Redesigning an antibody Fv against riboflavin kinase

The binder covers a patch of helices, loops and strand residues on riboflavin kinase from Devosia riboflavina, a surface that mixes charged side chains with hydrophobic ones.

Target sequence: MGIRLSGCVIHGDKRGRKLGFPTANLSIAPGVELPPDGVYSCIVWLPGQTTHHGATASVGNNPTFDDVKERRVEIYIHDFDGTLYGHELNICLLTRLRDMRRFSGLDDLTGQTERDVAQSRAMLAHHALTGLLP

Starting Fv: VH: QVQLVQSGAEVKKPGASVKVSCKASGYTFTDYWMNWMRQAPGQGLEWMGWINPDSGGTTYADKFQGRVTFTLDTSISTAYMELSRLRSDDTAVYYCAREGDYEGYFDYWGQGTLVTVSS VL: DVVMTQSPLSLPVTLGQPASISCRSSQSLLHRSGKTYLHWYLQKPGQSPQLLIYLGSNRASGVPDRFSGSGSGTDFTLKISRVEAEDVGVYYCMQALQWPYTFGQGTKLEIK

The predicted pose of the binder on its target:
Amino acid sequence: MGIRLSGCVIHGDKRGRKLGFPTANLSIAPGVELPPDGVYSCIVWLPGQTTHHGATASVGNNPTFDDVKERRVEIYIHDFDGTLYGHELNICLLTRLRDMRRFSGLDDLTGQTERDVAQSRAMLAHHALTGLLP
Amino acid sequence: QVQLVQSGAEVKKPGASVKVSCKASGYTFTDYWMNWMRQAPGQGLEWMGWINPDSGGTTYADKFQGRVTFTLDTSISTAYMELSRLRSDDTAVYYCAREGDYEGYFDYWGQGTLVTVSS
Amino acid sequence: DVVMTQSPLSLPVTLGQPASISCRSSQSLLHRSGKTYLHWYLQKPGQSPQLLIYLGSNRASGVPDRFSGSGSGTDFTLKISRVEAEDVGVYYCMQALQWPYTFGQGTKLEIK
Repeated sequence: MGIRLSGCVIHGDKRGRKLGFPTANLSIAPGVELPPDGVYSCIVWLPGQTTHHGATASVGNNPTFDDVKERRVEIYIHDFDGTLYGHELNICLLTRLRDMRRFSGLDDLTGQTERDVAQSRAMLAHHALTGLLP
Repeated sequence: QVQLVQSGAEVKKPGASVKVSCKASGYTFTDYWMNWMRQAPGQGLEWMGWINPDSGGTTYADKFQGRVTFTLDTSISTAYMELSRLRSDDTAVYYCAREGDYEGYFDYWGQGTLVTVSS
Repeated sequence: DVVMTQSPLSLPVTLGQPASISCRSSQSLLHRSGKTYLHWYLQKPGQSPQLLIYLGSNRASGVPDRFSGSGSGTDFTLKISRVEAEDVGVYYCMQALQWPYTFGQGTKLEIK
């Protein structure tokens, strides 16, 4: 069932909050192999919880930092508006919704994000995910 | 007080590469996108792209795609722009600028870095 | 790419008089959120550009209220109600709705 990952939240949600999708950026340990780049429907367990939340994740494997080992996953947790900076999250990537693509501007980016979240919610509603543990 | 301090002027030959640094202070580096512009002598401004220091994601203007690379060193709050295969028409002042509130406006600019490309 | 066209390109003004700079975009800069992605900068002689107006009409921090921005859709205006010596420089409009972000050609304001 999906691809399990964990990581520390290294950034607050200020950027995503401005766009209407507060996101958490996860730092993934060096040497962990990430799945193909893309946008995924996923589930996430918040710190200390055994029940999950639905989420939409963006996986990039083309780092722009000097440390080529640093990999990041950006996650919008559905219906969640708290702060997780410095906390460890456990996630499970379920369905790959699309390839990464270039955007022509802000309207294109926000429109695509809205569609991705809607598709993620729909995919999660079709899965029997009750009782999954971190 | 927000400040962006760029590296010094460069003289390069055609075919070489240049890497310009932009050190940020006075704010949380990862909260704001960093943009790069250039201005040829006596000419207007041209946007080259942005880098998101939170995710490492980049967008390059098509004109520069394949020749420009933006990188970061978040431990010292510094952004870099590297332009390769330089031509004489790359002679310009290069600016870094912070993007305010993700709304595409540049509220703080570096002092500029003159790059001269001549044979 | 969105083409930004400024007029006039050269603007000599007498101290204390109003000035007006026009900027036209090749397509609408109105985003679905209701925001207009048009910004204005001033580049004083020998300096980096500085932000004057963002999102059509908002004055940046520290910008005097004699500067105002207006317009919608594709036609925008920057006004200076009373020109001062420190206003000399080149004024640029920029659109930020589409990538690449694009600038107007610049309007050089000079005191005559």

All structures and binding changes here are computed, and none has been checked by experiment. The prefixes H: and L: mark the binder's heavy and light chains, and unprefixed residues belong to the target. Numbering is sequential along each chain. The baseline is the best design so far.

Round 1. Q: H:Asp101 rests against Lys18, and H:Tyr102 against Lys14, Arg15 and Lys18. Does H:D101L + H:Y102D raise predicted binding?
A: It doesn't; it lowers it, and the baseline stays. The variant cannot be placed reliably, so its contacts are unknown. Losing an acid beside Lys18, or a ring that covers these long basic side chains, may be responsible.

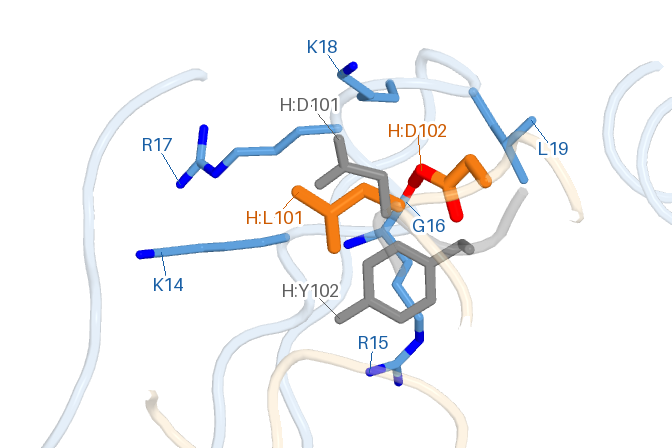
H:D101L + H:Y102D near Lys14, Arg15 and Lys18, with old side chains in gray, new ones in orange and target residues in blue. Dashes in these pictures mark polar contacts in a single prediction; the discussion ignores those that don't recur across predictions.

Round 2. Q: H:Trp33 lies against Arg15, while H:Gly104 has no lasting contact. With H:W33Y + H:G104A, is the binder expected to hold on more firmly?
A: Yes, more firmly, and both replacements enter the baseline. H:Tyr33 still meets Arg15, and H:Ala104 remains unengaged. L:Arg32 gains packing with Thr110 as H:Glu103 loses it with Lys18. The smaller ring may suit Arg15, but neither replacement can be credited alone.

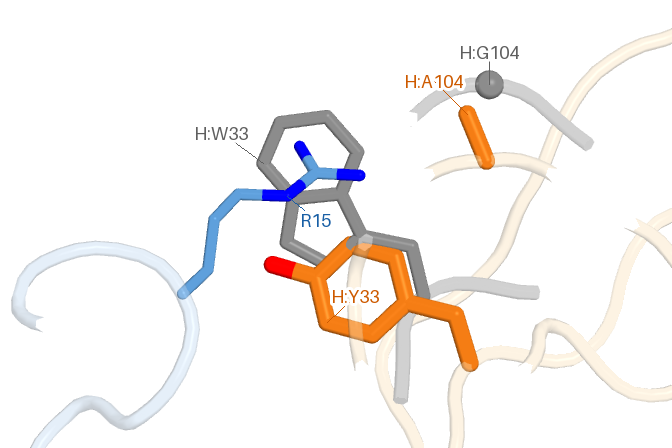
H:W33Y + H:G104A, shown with Arg15.

Round 3. Q: H:Ala104 has no stable partner, and L:Gln98 grazes Ser104, Gly105 and Asp107. Is the H:A104G + L:Q98R variant a stronger predicted binder than the baseline?
A: Yes, slightly stronger, and it becomes the baseline. H:Gly104 is unengaged, while L:Arg98 hydrogen-bonds to Ser104. That bond may help, perhaps offset by L:Lys35 now sitting near the similarly charged Lys18.

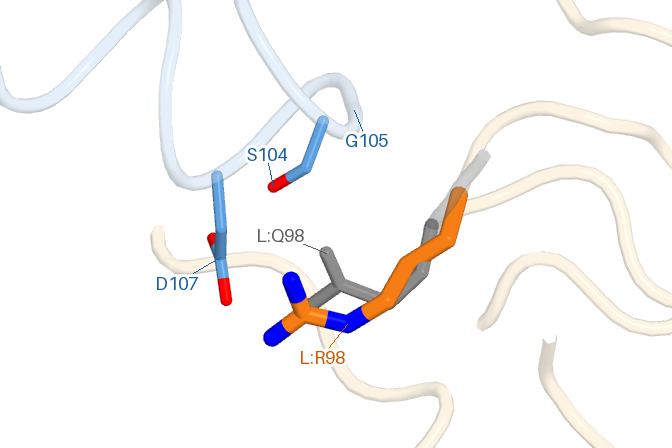
L:Q98R beside Ser104, Gly105 and Asp107.

Round 4. Q: H:Glu103 brushes Lys18, and L:Leu97 meets Leu106 through packing and a backbone hydrogen bond. Would H:E103Q + L:L97S be a gain or a loss?
A: A large predicted loss, so neither is kept. No dependable pose emerges to explain it. Removing a negative charge near Lys18 and a hydrophobic partner for Leu106 could weaken separate parts of the interface at once.

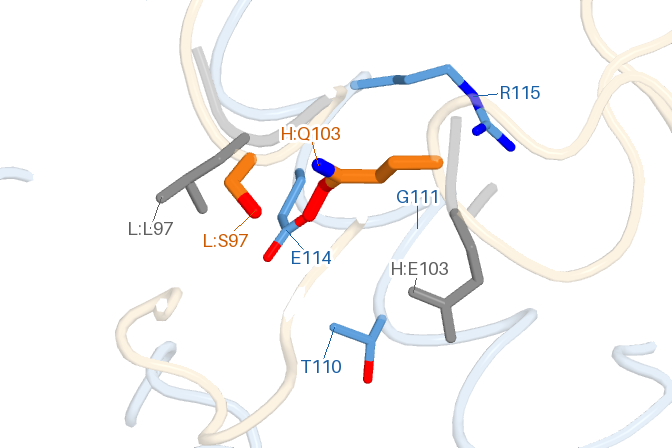
H:E103Q + L:L97S with Thr110, Glu114 and Arg115, the old binder overlaid on the new pose.

Round 5. Q: H:Asp54 touches and hydrogen-bonds to His11, and L:Arg98 bonds to Ser104. How does H:D54Y + L:R98Q change binding?
A: It boosts modelled binding, and both are carried forward. H:Tyr54 lies across His11, Gly12 and Asp13, and framework residue H:Thr74 meets Phe65. L:Gln98 returns to glancing contact. The ring's broader packing plausibly outweighs the lost hydrogen bonds.

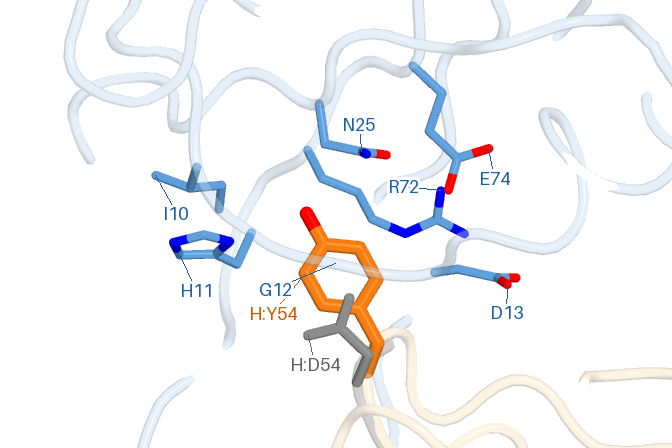
H:D54Y near His11, Gly12 and Asp13, the old binder overlaid on the new pose.

Round 6. Q: H:Tyr54 covers His11, Gly12 and Asp13, while L:Ser33 makes no consistent contact. Would H:Y54D + L:S33Y give a firmer hold?
A: Yes, the predicted hold is firmer, making this the baseline. H:Asp54 forms a backbone hydrogen bond with His11. L:Tyr33 lies against Thr110 and Glu114 and hydrogen-bonds to the latter, while L:Arg32 adds packing, a backbone bond and a salt bridge with Asp107. Tyrosine probably reaches a helix that serine cannot, although its effect is not isolated.

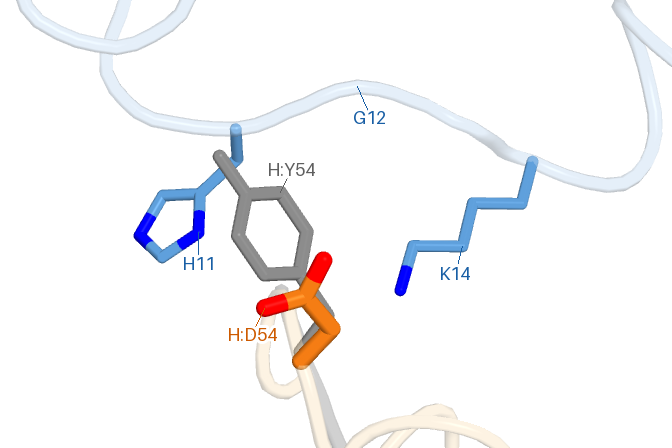
H:Y54D near His11, Gly12 and Lys14, the old binder overlaid on the new pose.

Round 7. Q: H:Asn52 and H:Gly100 lack steady partners, and H:Ser55 skims His11, Asn62, Phe65 and Arg72. Does H:N52H + H:S55E + H:G100D raise predicted binding?
A: It doesn't; it lowers it, and the baseline stands. The pose shifts, with H:His52 grazing Lys14. H:Glu55 bonds to Asn62 and the Asp13 backbone but sits near the negative charges of Asp13 and Glu74. H:Asp100 forms a salt bridge with Lys18, while H:Asp101 and H:Glu103 lose theirs. That exchange and the repulsion may both be costly.

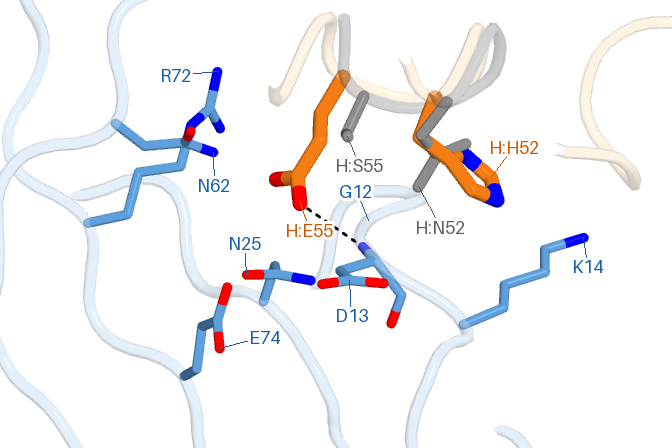
H:N52H + H:S55E among Asp13, Lys14, Asn62 and Glu74.

Round 8. Q: H:Asn52 is unengaged, H:Ser55 skims the His11 and Arg72 region, and L:Lys35 sits near Lys18. With H:N52H + H:S55E + L:K35R, is the binder expected to hold more firmly?
A: No, slightly less firmly, so the baseline stays. H:His52 and H:Glu55 meet Phe65, and the glutamate hydrogen-bonds to His11 and Asn25. However, it lies near Glu74, and L:Arg35 still faces Lys18. These like charges may cancel the benefit of the new contacts.

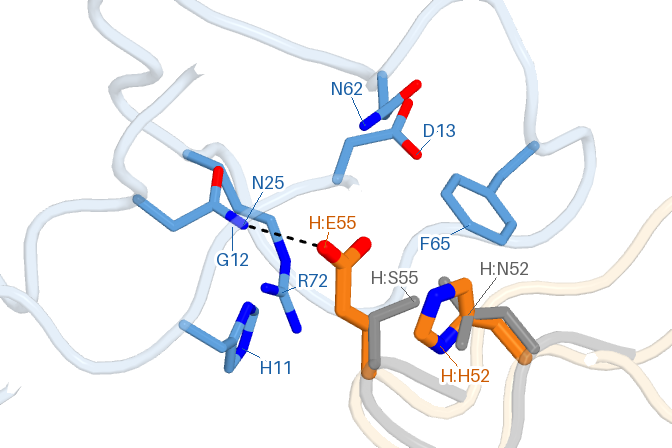
H:N52H + H:S55E among His11, Asn25, Phe65 and Arg72.

Round 9. Q: H:Ser55 lightly touches His11, Asn62, Phe65 and Arg72, as L:Gln98 does Ser104 and Gly105. Is the H:S55E + L:Q98Y variant a stronger predicted binder?
A: Yes, stronger, and both join the baseline. H:Glu55 forms a salt bridge with Arg72. L:Tyr98 still only grazes the target, but neighbouring L:Trp99 gains contact with Leu106. Glutamate seems useful here when it finds Arg72, which it misses in both variants carrying H:His52, though the tyrosine may contribute too.

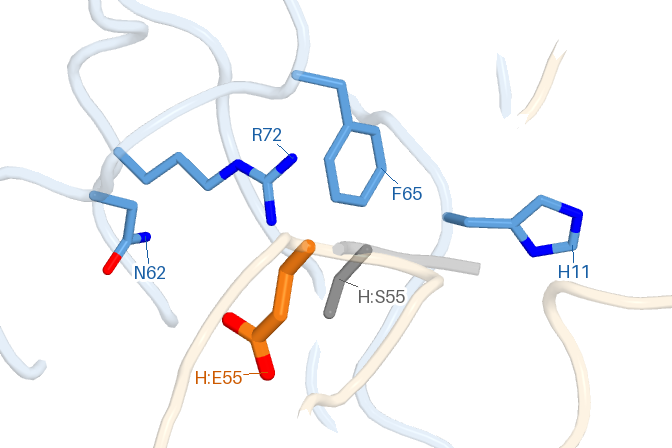
H:S55E with His11, Asn62, Phe65 and Arg72.

Round 10. Q: H:Thr59 has no lasting contact. Would H:T59Y be a gain or a loss?
A: Neither one; computed binding is about level, and the baseline stays. H:Tyr59 rests against Arg102 and hydrogen-bonds to it and to the Phe103 backbone. Meanwhile L:Trp99 loses Leu106, so a gain in one place may be paid for in another.

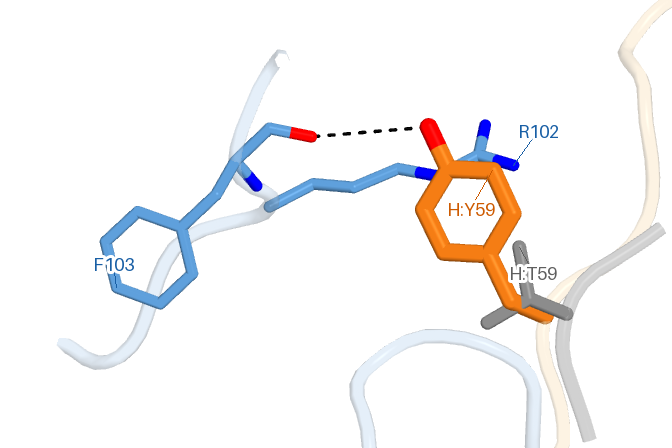
H:T59Y beside Arg102 and Phe103.

Round 11. Q: H:Gly56 brushes Pro63, and H:Thr59 is unengaged. How does H:G56S + H:T59F change binding?
A: It leaves predicted binding about as is, and neither is kept. H:Ser56 finds no steady partner, and H:Phe59 lies against Arg102. L:Trp99 loses Leu106 and Leu109, and L:Arg32 loses its bond to the Asp107 backbone. Again, the added ring appears to come with a light-chain trade-off.

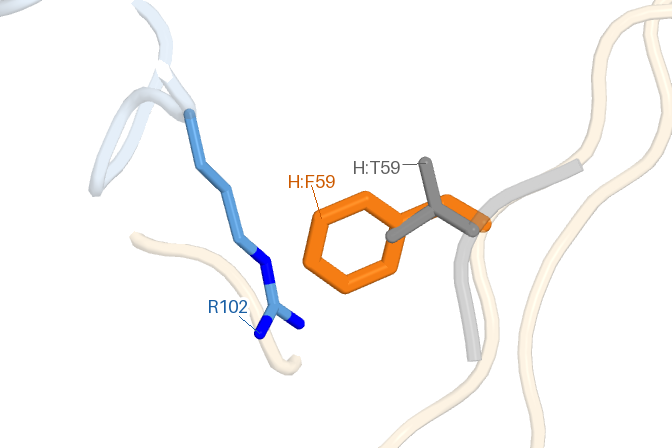
H:T59F beside Arg102.

Round 12. Q: H:Thr30 and H:Thr59 lack stable contacts, and H:Gly56 just reaches Pro63. Does H:T30D + H:G56S + H:T59Y raise predicted binding?
A: It doesn't; it lowers it, leaving the baseline unchanged. H:Asp30 grazes His11, H:Ser56 grazes Arg72, and H:Tyr59 engages Arg102. Although H:Asp54 gains a salt bridge with Arg72, H:Asp101 and H:Glu103 lose theirs with Lys18, a likely source of the decline.

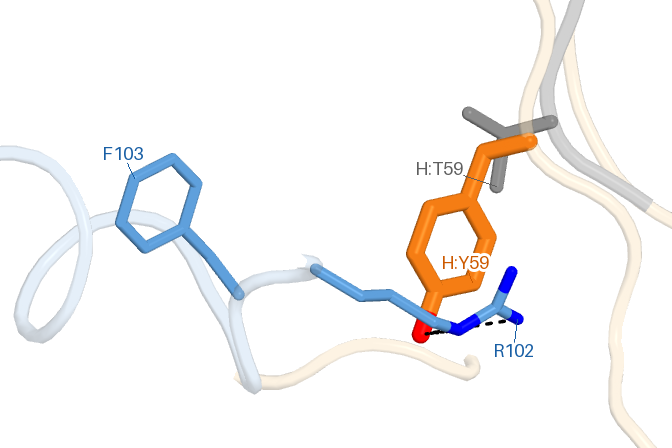
H:T59Y, shown with Arg102 and Phe103.

Round 13. Q: Neither framework residue H:Gln65 nor H:Gly104 steadily touches the target. Would H:Q65E + H:G104L give a firmer hold?
A: No, the modelled hold is weaker, and both are dropped. H:Glu65 stays unengaged, while H:Leu104 reaches Leu106. H:Asp101 and H:Glu103 stop packing against Lys18, and the latter loses its salt bridge. Glycine and alanine both appear in improved designs, so leucine's bulk may disturb CDR-H3.

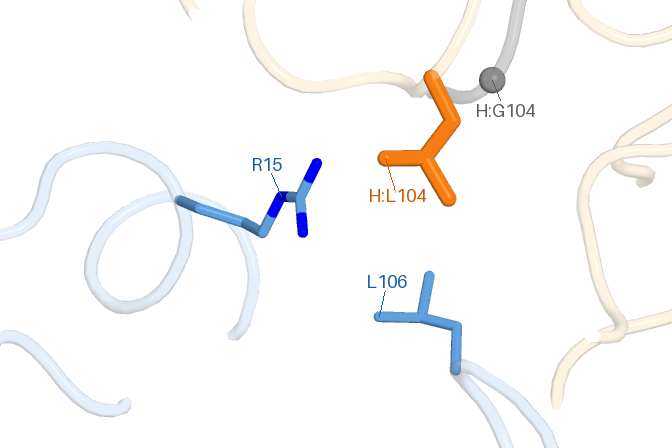
H:G104L with Arg15 and Leu106.

Round 14. Q: H:Pro53 has no consistent contact, and L:Tyr98 skims Ser104 and Gly105. Is the H:P53A + L:Y98Q variant a stronger predicted binder than the baseline?
A: No, weaker, and it is set aside. H:Ala53 remains unengaged, and L:Gln98 hydrogen-bonds to Ser104. L:Trp99 loses Leu106 and Leu109, and L:Arg32 its bond to the Asp107 backbone. The proline or the tyrosine may help indirectly by shaping its loop.

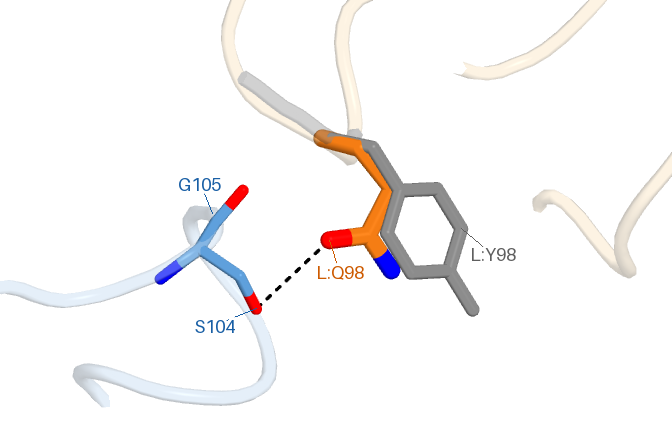
L:Y98Q beside Ser104 and Gly105.

The best design overall comes from round 9 and is predicted to bind far better than the start, with a confidently modelled interface. It carries H:W33Y + H:S55E + L:S33Y + L:Q98Y.

Final Fv: VH: QVQLVQSGAEVKKPGASVKVSCKASGYTFTDYYMNWMRQAPGQGLEWMGWINPDEGGTTYADKFQGRVTFTLDTSISTAYMELSRLRSDDTAVYYCAREGDYEGYFDYWGQGTLVTVSS VL: DVVMTQSPLSLPVTLGQPASISCRSSQSLLHRYGKTYLHWYLQKPGQSPQLLIYLGSNRASGVPDRFSGSGSGTDFTLKISRVEAEDVGVYYCMQALYWPYTFGQGTKLEIK

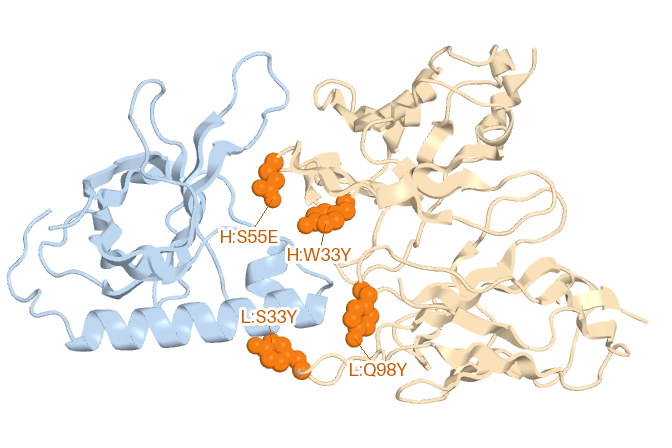
The final complex, with the target in pale blue, the binder in pale orange and side chains that differ from the start as orange spheres.

The predictions favor heavy-chain acids facing the target's basic residues: H:Asp31 at Lys14, H:Glu55 at Arg72, H:Asp62 at Arg102, and especially H:Asp101 and H:Glu103 at Lys18. Between those last two, the aromatic H:Tyr102 covers Lys14 and Arg15.

On the light chain, they favor large hydrophobic side chains around Leu106, with L:Leu97 and L:Trp99 also pairing backbone to backbone with the target. Along the same helix, they prefer a positive L:Arg32 bridging Asp107 and Glu114, and a hydrogen-bonding ring, L:Tyr33, against Thr110 and Glu114.

Since most replacements come in groups, the cautions are inferences. The predictions favor keeping heavy position 104 small, keeping H:Glu55 away from Asp13 and Glu74, and retaining H:Pro53 and L:Tyr98 despite their scant contact. A ring at heavy position 59 brings no net gain. Above all, they disfavor new contacts made at the expense of the salt bridges to Lys18.